The target is a putative pre-16S rRNA nuclease from the Patescibacteria group.

Target sequence: MNYLGIDYGEAKIGVALATGPLAEPLTTINTNNAIKILEQLIQKHQIDKIIIGLPDGPVKFQVEEFIQKLRTMNYELITIDETLSSHDAREKLLHTTQSKRRLIEHQVAAALILQNYLDSEVLK

The starting design is a 63-residue minibinder: QTVEELREMHERQRRIFRNFFKRQNALLGEGDGDAIAENDPMLRVVLQILDKSFRRQLKALLQ

The site on the target takes in a loop and strand from Pro21 to Pro25, the region around Lys92 and Leu93, and a helical surface from Lys100 to Leu123. All structures here are computed, and each binding outcome comes from assessing a modelled interface, not from measurement.

Each mutant is built on and compared with the template, the best design so far. Substitutions are always in the binder, and residues of the target are labelled as such.

What do Ile16Leu, Asp40Thr, Pro41His and Ser53Lys do to the starting design?

Prediction: They are predicted to diminish binding sharply. In the template, Ile16 rests against target Leu22 and Glu24, and Asp40 forms a salt bridge with target Arg101. Threonine cannot supply that charge, but the mutant has no reliable pose, so the cause remains uncertain.

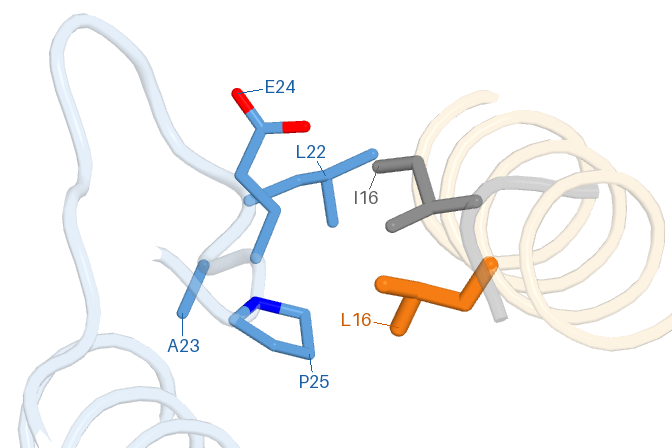
Ile16Leu is laid onto the template's pose near target Leu22, Glu24 and Pro25, with the old side chain gray, the new one orange and target residues blue. Throughout, dashed lines are the polar contacts of just the one model drawn; the text follows the consensus of the predictions, so the two can differ.

How does the binder fare with Gln13Phe, Phe21Arg, Asp40Glu and Val45Ile?

Prediction: Modelled binding is greatly diminished, and the mutant cannot be placed with confidence. Phe21, on the first helix, normally meets target Ile104 and Val108. A charged arginine may suit that nonpolar patch poorly, though any of the four substitutions could contribute.

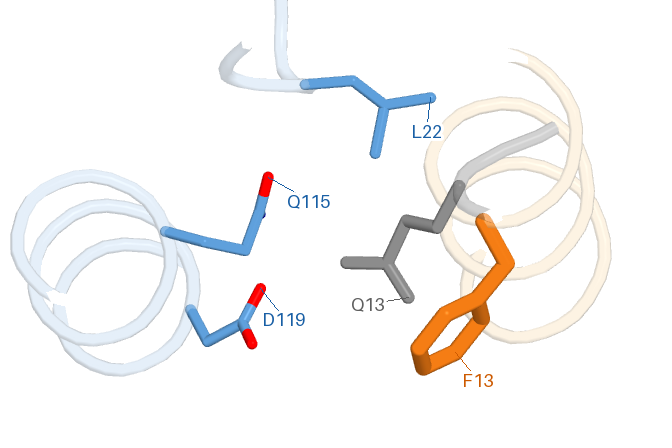
Gln13Phe is overlaid on the template's pose beside target Leu22, Gln115 and Asp119.

What follows from Ile16Ala, Gln24Met, Glu30Ala and Val46Ala?

Prediction: This set is predicted to diminish binding strongly. Ala16 loses isoleucine's packing on target Leu22 and only grazes target Glu24, while binder Arg12 also loses its hold on that leucine. Met24 keeps the contact with target Ile104. Thinner coverage of the target's loop and strand is a plausible cause.

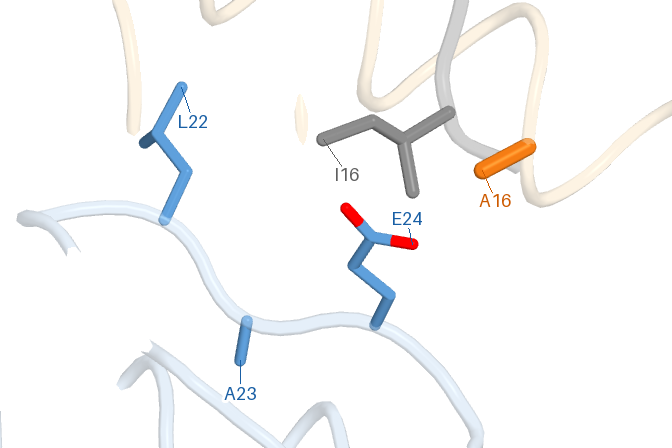
Ile16Ala is shown with target Leu22, Ala23 and Glu24.

What is the effect of Phe20Tyr, Phe21Met, Asn25His and Glu30Arg?

Prediction: Computed binding is about unchanged, and the template stays. Tyr20 retains packing against target Pro25, Gln107 and Val108. Met21 makes no lasting contact, and target Arg101 loses both the hydrogen bond from binder position 25 and the salt bridge from binder Asp40. The contacts do not explain why these losses cost so little.

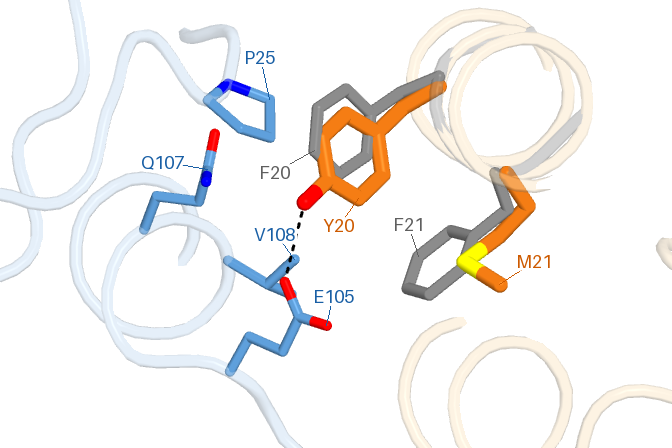
Phe20Tyr and Phe21Met appear near target Pro25, Gln107 and Val108, with the old binder laid onto the new pose.

What happens with Gln1Val, Gln13Lys and Ala35Gly?

Prediction: Together they are predicted to boost binding, and this mutant becomes the template. Lys13 keeps glutamine's packing on target Leu22 and Gln115 and adds a salt bridge to target Asp119. Lysine seems well suited here, with a hydrocarbon stem for packing and a positive tip for the acid. Val1 settles against target Val122, which Gln1 only brushes, while position 35 has no steady contact either way. The credit cannot be divided among the three.

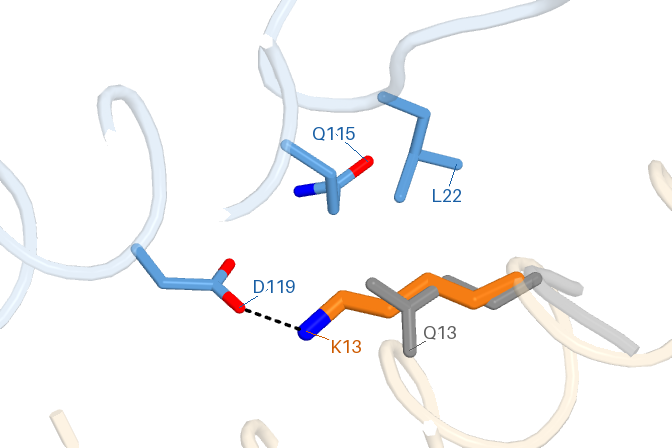
Gln13Lys is shown with target Leu22, Gln115 and Asp119.

How do Phe17Arg, Pro41Ala and Val45Thr affect this template?

Prediction: They are expected to diminish binding severely, and no dependable pose emerges. The template's Phe17 lies against target Pro25, Ala111 and Leu112, and its Val45 against target Lys92, Leu93 and Thr96. Burying a charge in the ring's nonpolar surroundings is probably costly.

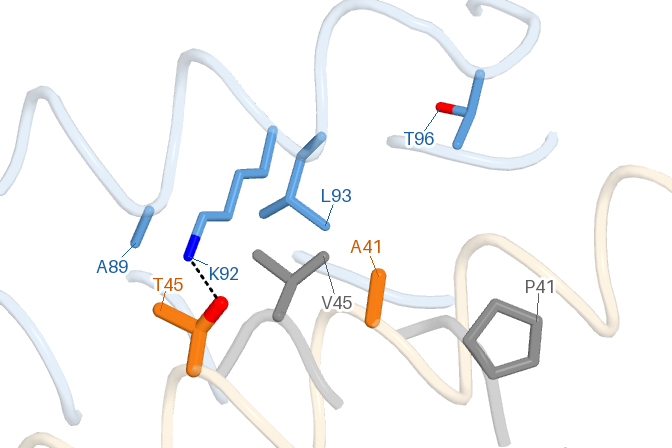
Val45Thr and Pro41Ala are shown near target Ala89, Lys92, Leu93 and Thr96.

What comes of Met9Ile, Arg12Lys and Asn25Gln?

Prediction: Modelled binding holds roughly level, so none is carried forward. Lys12 packs against target Leu22 as arginine does, and positions 9 and 25 touch the target only lightly before and after. These substitutions largely preserve side-chain character, which may be why they are tolerated.

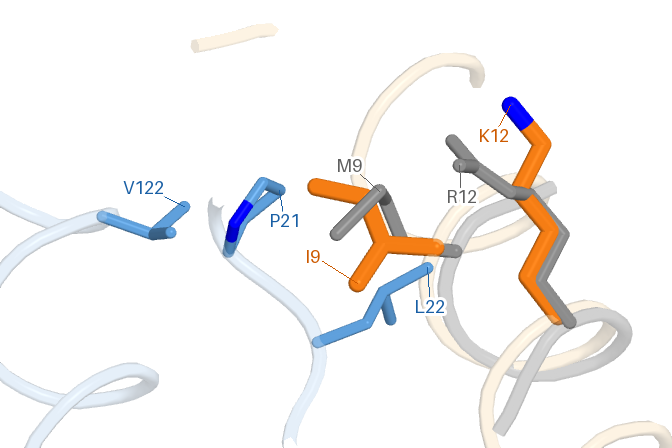
Met9Ile and Arg12Lys appear with target Pro21, Leu22 and Val122.

What if Val1Gln and Lys13Gln are combined with Ser53Arg?

Prediction: The combination is predicted to diminish binding. Restoring the glutamines gives up the packing on target Val122 and the salt bridge to target Asp119. New hydrogen bonds, including Gln13 to target Gln115 and Arg53 to the backbone of target Leu112, apparently do not compensate. This supports a role for Val1 or Lys13, although Arg53 may carry its own cost.

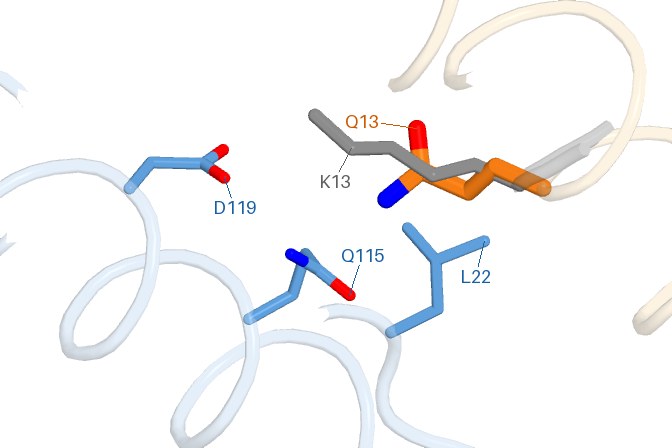
Lys13Gln is shown beside target Leu22, Gln115 and Asp119.

How does the binder respond to Asn19Asp, Asn25Leu, Val45Arg and Gln57Asn?

Prediction: These are predicted to boost binding, and all four pass into the new template. On the third helix, Arg45 still packs against target Lys92 and Leu93 and adds a hydrogen bond to that lysine's backbone, which a valine side chain cannot make. Asn57 hydrogen bonds to target Asp119, where glutamine simply packs, and keeps contact with target Leu123. Asp19 and Leu25 have little or no contact, so the new hydrogen bonds are the likelier explanation, though neither is tested alone.

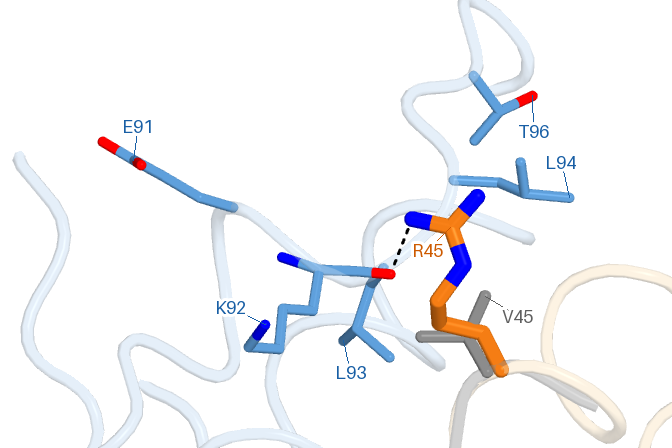
Val45Arg is shown with target Lys92, Leu93, Leu94 and Thr96.

What do Leu28Phe, Glu30Asp and Leu50Met bring?

Prediction: Computed binding is diminished. Phe28 reaches beyond target Lys100 to target Arg101 and Ile104, but the shorter Asp30 loses the salt bridge that Glu30 makes with that arginine. Position 50 remains marginal, while neighbouring Ile49 loses its packing on target Leu112. These losses may outweigh the ring's added contact.

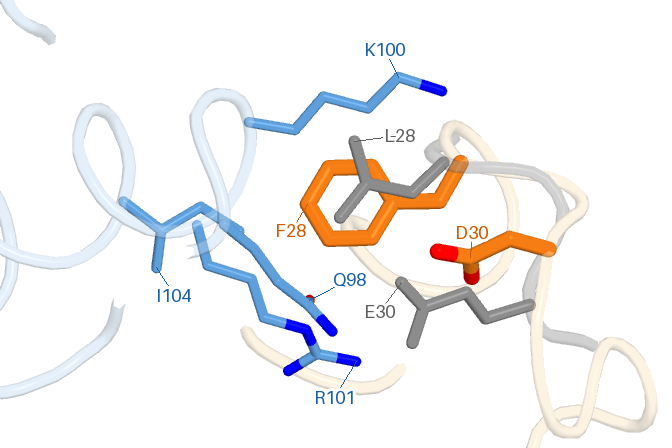
Leu28Phe and Glu30Asp appear near target Lys100, Arg101 and Ile104.

Where do Arg12Tyr, Ile16Lys and Arg45Ser leave the design?

Prediction: They are predicted to diminish binding greatly. Tyr12 maintains contact with target Leu22, whereas Lys16 gives up that leucine and gains a salt bridge with target Glu24. Ser45 loses arginine's packing and hydrogen bond. A new charge pair seems unable to make up for those lost contacts.

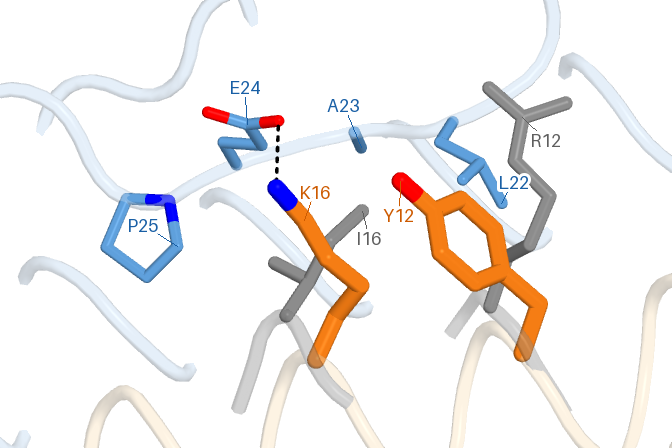
Ile16Lys and Arg12Tyr are shown with target Leu22, Glu24 and Pro25.

How do Leu28Ala, Asp40Glu and Leu61Gln compare with the template?

Prediction: Expected binding is much the same, and the template is kept. Glu40 preserves the salt bridge with target Arg101. Ala28 and Gln61 only skim target Lys100 and Leu123, respectively, where the leucines pack. Gains elsewhere, including a salt bridge from Glu30 to target Lys100, may offset this.

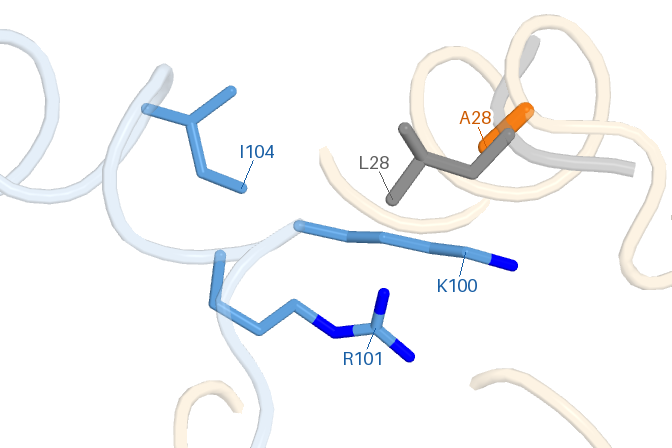
Leu28Ala is shown near target Lys100, Arg101 and Ile104.

What results from Glu30Ser, Pro41Trp and Arg45Trp?

Prediction: The trio is predicted to diminish binding. Ser30 drops the salt bridge to target Arg101, and position 41 exchanges target Leu94 for target Leu93. Trp45 leans on target Ala89, without arginine's hydrogen bond to the backbone of target Lys92. The bulky rings appear not to replace the lost polar interactions.

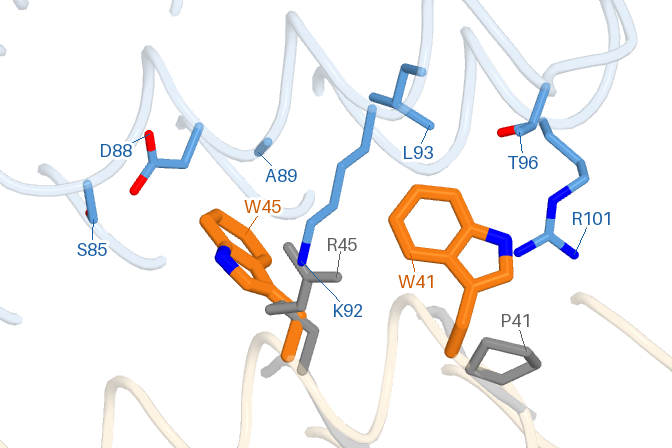
Arg45Trp and Pro41Trp appear with target Ala89, Lys92, Leu93 and Thr96.

What is the outcome of Lys13Ile, Ile16Leu and Phe17Asn?

Prediction: Modelled binding is sharply diminished. Leu16 keeps the same partners as isoleucine, and Ile13 keeps its packing but cannot form the salt bridge to target Asp119. Phe17 spans target Pro25, Val108, Ala111 and Leu112, whereas small, polar Asn17 scarcely reaches the valine. Uncovering this hydrophobic patch is probably a major cost.

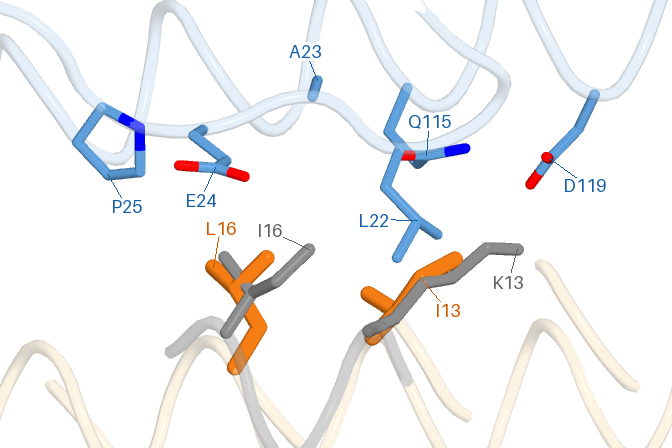
Ile16Leu and Lys13Ile are shown with target Leu22, Glu24, Gln115 and Asp119.

How does a mutant carrying Phe17Gly, Phe20Tyr, Met42Leu and Arg45Trp behave?

Prediction: Its computed binding is heavily diminished, and its placement is uncertain. Glycine removes the ring at position 17 altogether, a likely contributor. The other substitutions also alter interface residues, including Met42, which sits against target Glu105 in the template, although Tyr20 is tolerated in an earlier mutant.

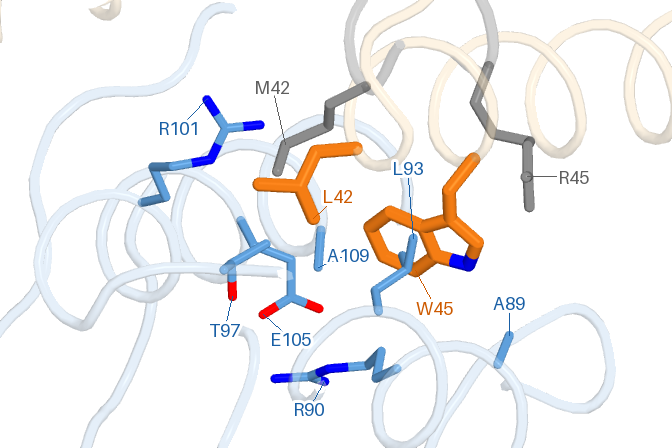
Arg45Trp and Met42Leu appear near target Ala89, Leu93, Arg101 and Glu105.

What changes with Lys13Gly, Phe20Leu, Glu30Asp and Pro41Ser?

Prediction: The set is predicted to diminish binding strongly. Gly13, Asp30 and Ser41 all lose steady contact, removing salt bridges to target Asp119 and Arg101. Leu20 still meets target Pro25 and Ile104, but no longer target Gln107 and Val108. The binder also shifts on the target, perhaps because several anchors weaken at once.

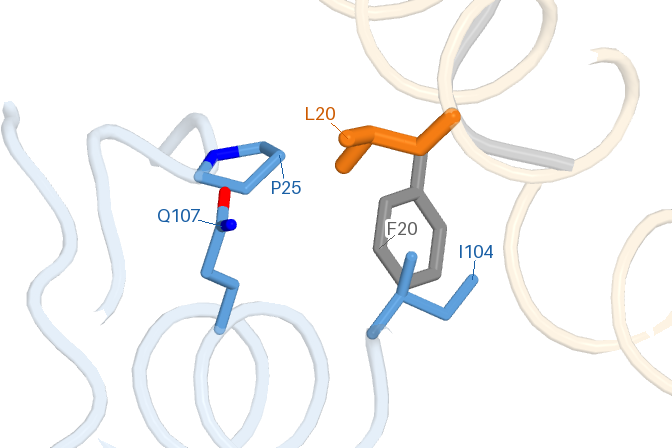
Phe20Leu is shown with target Pro25, Ile104 and Gln107, with the old binder laid onto the new pose.

What do Lys13Arg, Phe17Gln, Leu25Met and Pro41Trp do?

Prediction: They are expected to diminish binding greatly, leaving no trustworthy pose to inspect. Arg13 retains the positive charge that pairs with target Asp119 in the template, but Gln17 puts a polar amide where the ring covers a nonpolar patch. That mismatch would fit the other mutants at position 17, though each carries further substitutions.

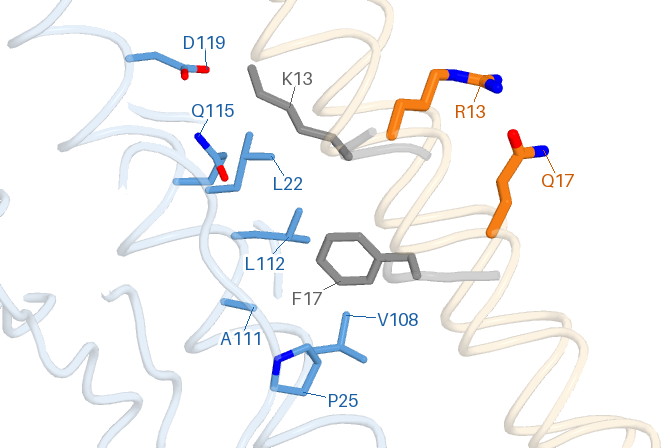
Phe17Gln and Lys13Arg are laid onto the template's pose near target Pro25, Val108, Ala111, Leu112 and Asp119.

The best design overall carries Gln1Val, Gln13Lys, Asn19Asp, Asn25Leu, Ala35Gly, Val45Arg and Gln57Asn. Together these are predicted to boost binding greatly over the start, with a confidently modelled interface.

Final sequence: VTVEELREMHERKRRIFRDFFKRQLALLGEGDGDGIAENDPMLRRVLQILDKSFRRNLKALLQ

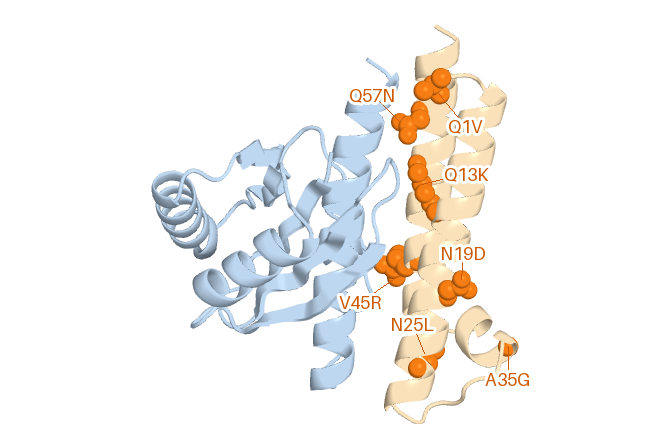
The final complex shows the target in pale blue and the binder in pale orange, with side chains that differ from the start as orange spheres.

For this target, the predictions favor a hydrophobic face on the binder's first helix. Ile16 covers target Leu22, Phe17 covers target Pro25, Val108, Ala111 and Leu112, and an aromatic ring at position 20 extends the face with Phe21 toward target Ile104.

Around that face, they favor well-placed polar groups: Lys13 and Asn57 for target Asp119, Glu30 and an acidic residue at position 40 for target Arg101, and Arg45 for the backbone of target Lys92. Val1 adds nonpolar contact with target Val122.

They disfavor replacing Phe17 with glycine or a polar or charged residue, putting alanine or lysine at position 16, and using serine or tryptophan at position 45. Shortening Glu30 or removing the charge at position 13 also accompanies weaker predicted binding. Because every mutant combines substitutions, each of these preferences is an inference from the overall pattern.